# Substitutions in a minibinder against a DUF1566 domain-containing protein

The target is a DUF1566 domain-containing protein from a Myxococcales bacterium, possibly a single domain of it.

Target sequence: MTRRAATAAALLLLPGLVRADAPTGQYEAYLSTQITISDAKTHLQWTRAVPAGQQSLSQIVCSTRLPSVRELATLLDNEPATVYDDKGLPQRIYIDTNAFPGTPRGNFWTSTATPEGKVFVVNFGTGEISLVDPAVTKAHVRCVVNY

Starting binder: QEHEVKKKYLSAGLEFDYLVSEYKQASSSDTERKKRLKKEIEEAKKAIKRLKEELEEIRRERQQ

Here is the predicted structure of the unmutated complex.
Amino acid sequence: MTRRAATAAALLLLPGLVRADAPTGQYEAYLSTQITISDAKTHLQWTRAVPAGQQSLSQIVCSTRLPSVRELATLLDNEPATVYDDKGLPQRIYIDTNAFPGTPRGNFWTSTATPEGKVFVVNFGTGEISLVDPAVTKAHVRCVVNY
Amino acid sequence: QEHEVKKKYLSAGLEFDYLVSEYKQASSSDTERKKRLKKEIEEAKKAIKRLKEELEEIRRERQQ
């Protein structure tokens, strides 16, 4: 009776293990059904889905926490992907759309404020970081934790 | 394993935040979506409580 062959070596031959869609090694392996994304380079864990609507800063709910501008900027991808708007026209988006599908092309709130009370936002549709007046601005939210 | 339970606990917290944001954004006239989201929010709260208790138990057992 032959003993069962160990096939662990076959896993070392899978070409997909050496290819990355974003900066190599940034996001831990994730399933299509996964509701959070773990960033191995920053040790941050993110909500994967984002509510479609924009909210004022006072309306935002992150029982976990709102990211700082530095933390949120780590999701910016300098090689933008293509997404399609309501008219079917191509648009740029500056985030890994496999990791973060459905990310809106607008401003996202951060917890980083100036002493004058302006707040930094990150725009994944333009790749830009800007200051806004939270009293008159609505933006999207992606909550975060350290893991 | 503490690491795996911690990741599940943190993931449940992030899911709760997503669901609450969706609930707040849902139209008041979309009563079926609001009912579904409220049920999902309650389930997420229960999961968070259970995972927190599990994580605390693991940590207590590791004090030696």

All structures and binding outcomes here come from prediction, and none is measured.

## Variant 1

Predicted binding verdict, L to E at position 10 with D to Q at position 17: greatly worsened. In the starting design, binder L10 rests against target V145 and Y147, while binder D17 hydrogen-bonds to the side chains and backbone of target S63 and T64. The variant has no reliable bound structure. Either substitution could be responsible, and neither is kept.

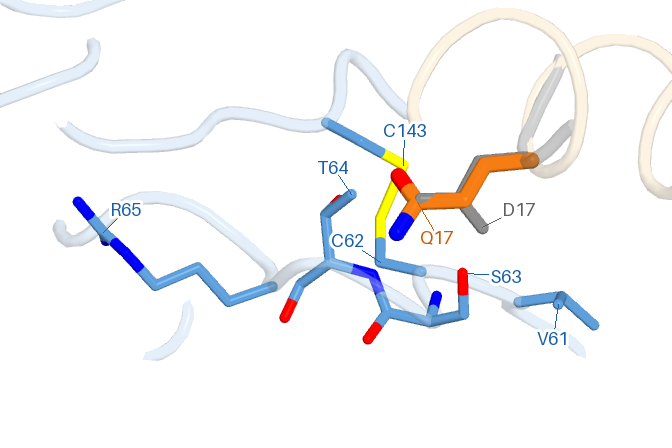
D to Q at position 17, overlaid on the earlier pose, with the old side chain gray, the new one orange and target residues including S63 and T64 blue. Only one of the repeated predictions is pictured each time, with dashes for its possible hydrogen bonds; only those that persist from model to model count as bonds in the text.

## Variant 2

For the variant with D to S at position 17 and V to H at position 20, predicted binding deteriorates. Serine may be too short to reproduce the hydrogen bonds of binder D17, and histidine replaces a small hydrophobic partner for target V61. The binder's placement is uncertain and the effects cannot be separated. Both substitutions are dropped.

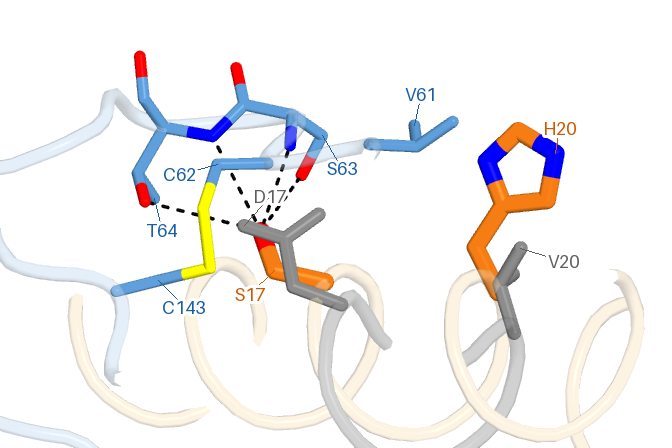
D to S at position 17 and V to H at position 20, with target V61, S63 and T64.

## Variant 3

The predicted affinity conferred by L to R at position 10 trails that of the running best. No dependable pose emerges, but a long, charged arginine plausibly fits poorly where leucine meets target V145 and Y147. The starting design stays.

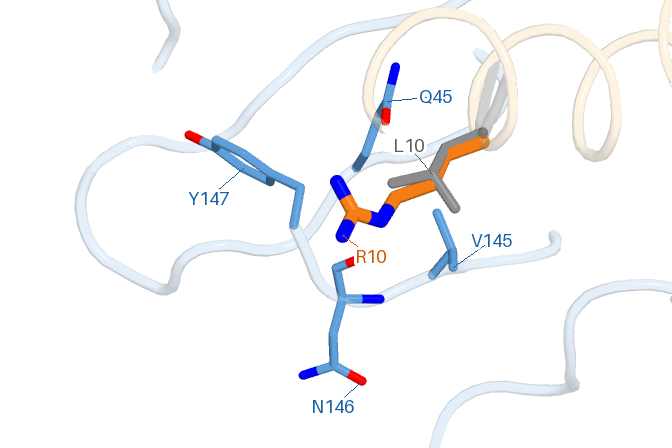
L to R at position 10, with target Q45, V145, N146 and Y147.

## Variant 4

In the variant with L to R at position 14 and E to D at position 22, modelled recognition of the target is far poorer. Binder L14 normally nestles among target T36, Q45, W46, T47, T64 and C143 to V145, whereas binder E22 touches only target P51. Forcing a large, charged group into that pocket seems the likelier cause, though the variant cannot be placed reliably and neither substitution is isolated. Both are discarded.

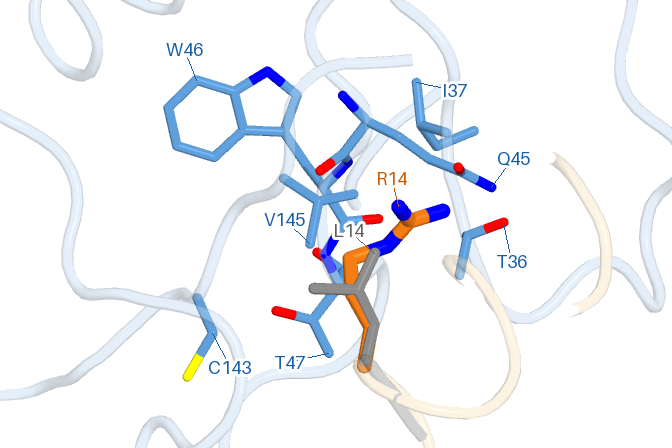
L to R at position 14, overlaid on the earlier pose, with target T36, W46, T47 and V145.

## Variant 5

The variant with E to R at position 15 is predicted to bind much like the running best. Both side chains lie against target I35, suggesting that their aliphatic stems supply the contact and the sign of the charge matters little. Binder E15 stays.

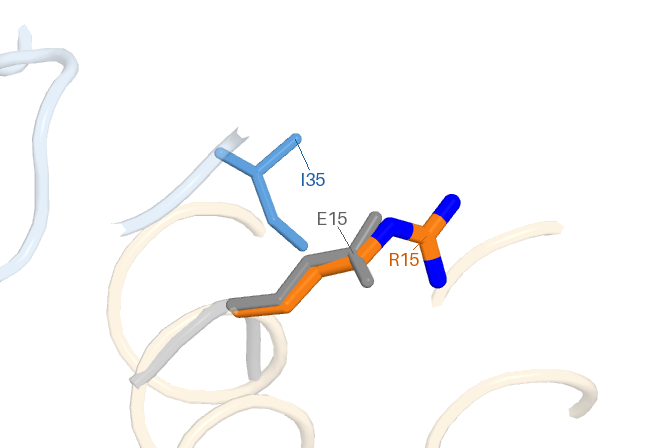
E to R at position 15, with target I35.

## Variant 6

Computed binding verdict, L to E at position 14: sharply worsened. Leucine's snug fit around target W46, T47 and V145 gives way to an uncertain pose. Burying a carboxylate is costly, which probably explains why this substitution alone does such harm. Binder L14 is retained.

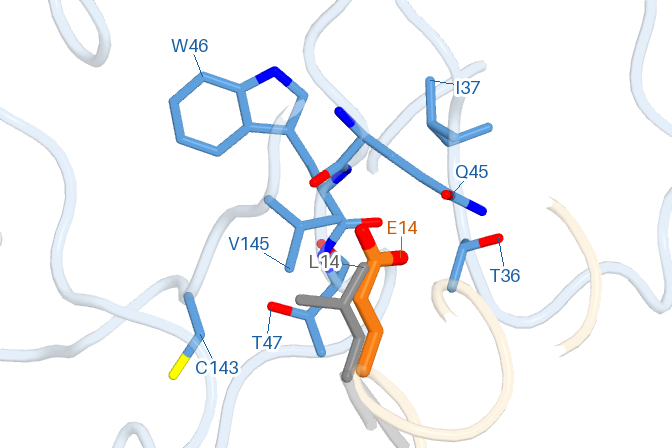
L to E at position 14, overlaid on the earlier pose, with target T36, W46, T47 and V145.

## Variant 7

For the variant with Y to D at position 18 and K to A at position 24, expected binding deteriorates severely. The substitutions remove an aromatic ring from beside target A49, V50 and P51, and a lysine that touches target V61 and hydrogen-bonds to the backbone of target Q59. Either loss could explain why no convincing complex emerges. Neither substitution carries forward.

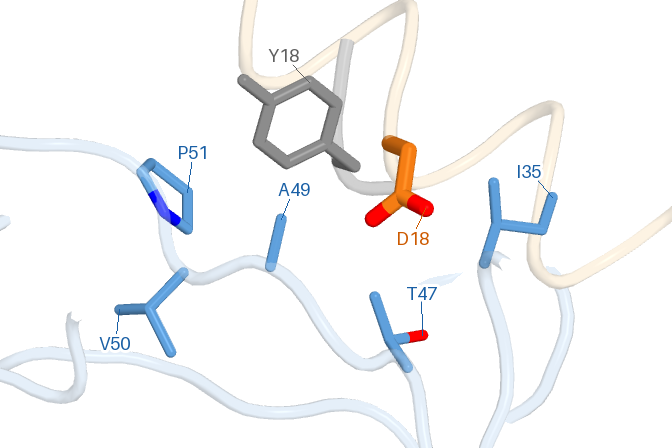
Y to D at position 18, with target A49, V50 and P51.

## Variant 8

The modelled affinity conferred by D to N at position 17 falls far below that of the running best. Asparagine nearly matches aspartate in shape, yet the binder loses its well-defined pose. The hydroxyls and backbone of target S63 and T64 appear to need a charged hydrogen-bond acceptor, which glutamine and serine also lack. Binder D17 stays.

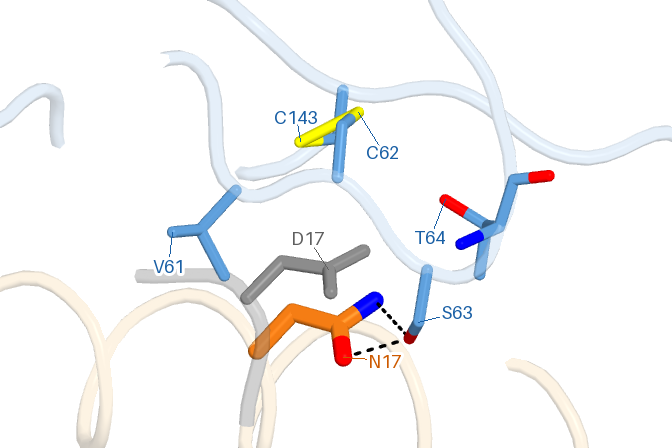
D to N at position 17, with target C62, S63, T64 and C143.

## Variant 9

In the variant with L to F at position 10 and S to N at position 11, predicted recognition of the target is much poorer. Phenylalanine may crowd target V145, and asparagine may disrupt the hydrogen bond from binder S11 to target T36. The pose is too uncertain to distinguish these possibilities. The starting design remains the running best.

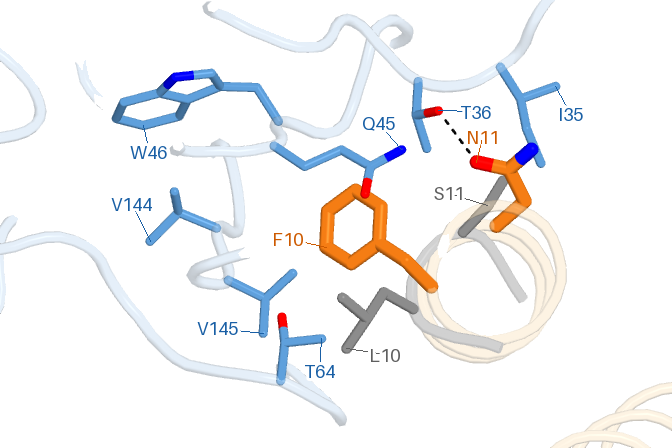
L to F at position 10 and S to N at position 11, with target T36, Q45 and V145.

## Variant 10

The variant with Q to V at position 25 is a stronger predicted binder than the running best. Valine gives up glutamine's hydrogen bond to the backbone of target G53 but still touches target G53 and Q55. Elsewhere, binder S11 gains a hydrogen bond to target Q45. The helix may settle differently, although the local contacts do not explain the gain. This becomes the running best.

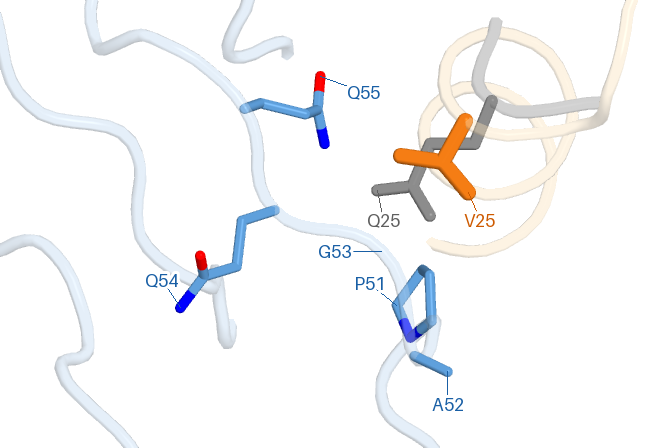
Q to V at position 25, with target G53 and Q55.

## Variant 11

Predicted binding verdict, S to N at position 21: greatly improved. Serine only touches target P51. Asparagine instead hydrogen-bonds to target Q55 and the backbone of target V61, and sits against target V61 and V141. Its longer reach and amide group seem to bridge these loops. Binder N21 joins V25 in the running best.

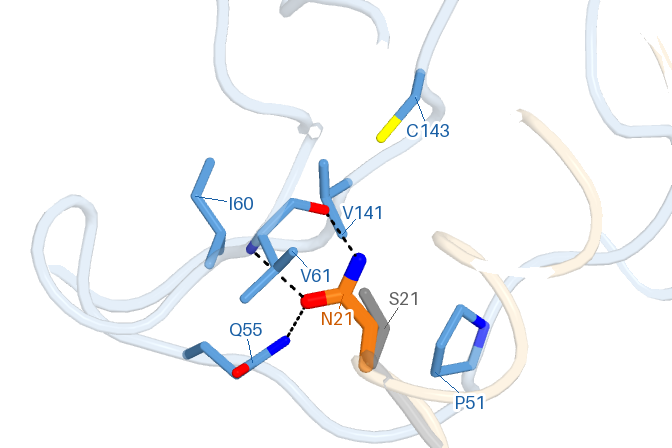
S to N at position 21, with target P51, Q55, V61 and V141.

## Variant 12

For the variant with F to Y at position 16, computed binding is essentially unchanged. Phenylalanine leans on target S63, while tyrosine merely grazes it, so this contact probably contributes little. Binder F16 stays.

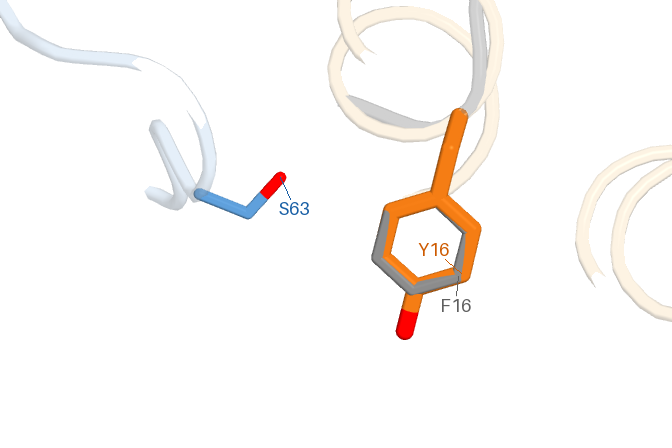
F to Y at position 16, with target S63.

## Variant 13

The predicted affinity conferred by K to E at position 8 with L to N at position 10 exceeds that of the running best. Position 8 makes no lasting target contact in either form. Binder N10 loses leucine's contact with target Y147, keeps target V145, and hydrogen-bonds to target Q45 and the backbone of target N146. The backbone of binder K7 also gains a hydrogen bond to target Q45.

Asparagine is about leucine's size, so it may fit where the longer or bulkier glutamate, arginine and phenylalanine might not. The contacts point toward position 10, but the charge reversal at position 8 could contribute. Both substitutions carry forward.

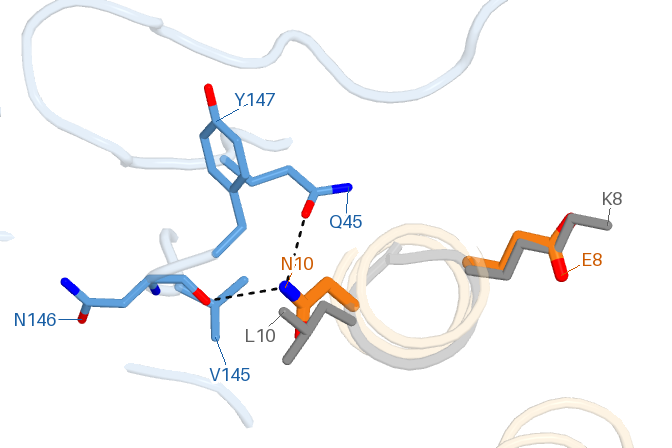
L to N at position 10 and K to E at position 8, with target Q45, V145, N146 and Y147.

## Variant 14

In the variant with L to N at position 14, modelled recognition of the target is far poorer. Asparagine retains contact with target T36 and T47 but loses the rest of the pocket. Since even a neutral polar residue fares badly, the site appears to need hydrophobic bulk. Binder L14 stays.

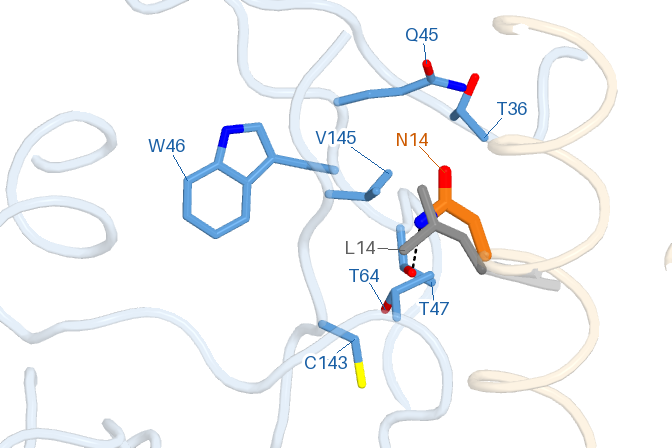
L to N at position 14, with target T36, W46, T47 and V145.

## Variant 15

The variant with K to R at position 7 is expected to bind about as well as the running best. Arginine preserves the salt bridge to target E28 and the contacts with target Q45 and Y147. Its added hydrogen bond to target S38 brings no evident benefit, and binder K7 stays.

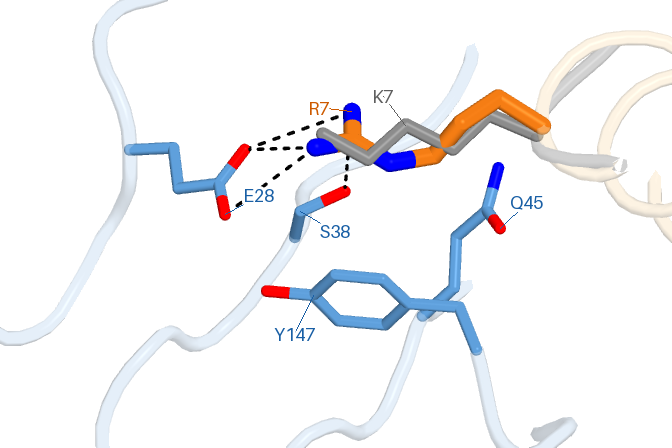
K to R at position 7, with target E28, S38, Q45 and Y147.

## Variant 16

Predicted binding verdict, E to R at position 22: about steady. Either side chain rests against target P51, a nonpolar contact that seems indifferent to the sign of the charge. Binder E22 is retained.

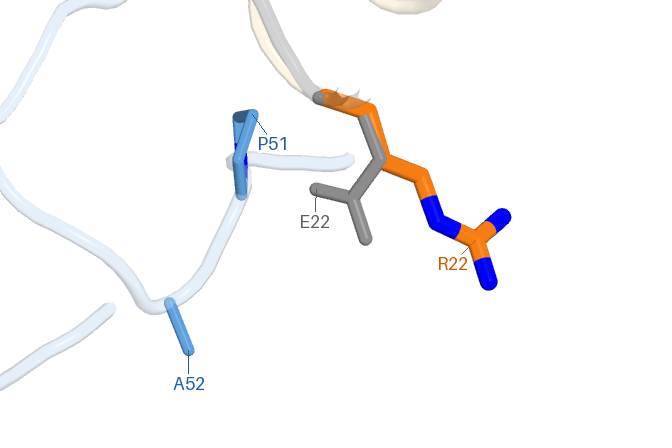
E to R at position 22, with target P51 and A52.

## The overall best design

Variant 13 is the overall best, with far better predicted binding than the start. It carries K to E at position 8, L to N at position 10, S to N at position 21 and Q to V at position 25.

Final binder: QEHEVKKEYNSAGLEFDYLVNEYKVASSSDTERKKRLKKEIEEAKKAIKRLKEELEEIRRERQQ

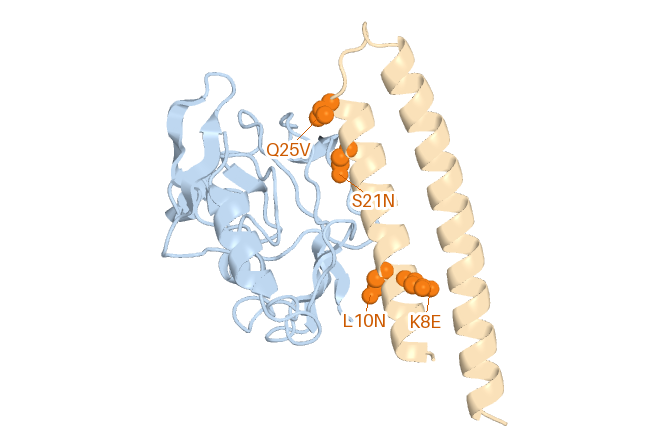
The final complex, with the target pale blue, the binder pale orange and side chains that differ from the start as orange spheres.

## What this target wants from a binder

The predictions favor an interface along the binder's first helix, anchored by hydrophobic L14 in the pocket around target W46 and V145, and by the carboxylate of D17 at target S63 and T64. They strongly favor asparagine over serine at position 21, where the amide links target Q55 and V61, and prefer compact valine to glutamine at position 25.

Asparagine at position 10 looks favorable, though it is tested only alongside binder E8. Aromatic Y18, small S11, V20 and K24 also seem worth keeping in the binder, on evidence from paired substitutions. Position 7 accepts lysine or arginine opposite target E28, position 16 accepts phenylalanine or tyrosine, and positions 15 and 22 tolerate charge reversal.

The predictions argue against polar or charged residues at position 14, against losing the carboxylate at position 17, and against arginine, and perhaps other large side chains, at position 10.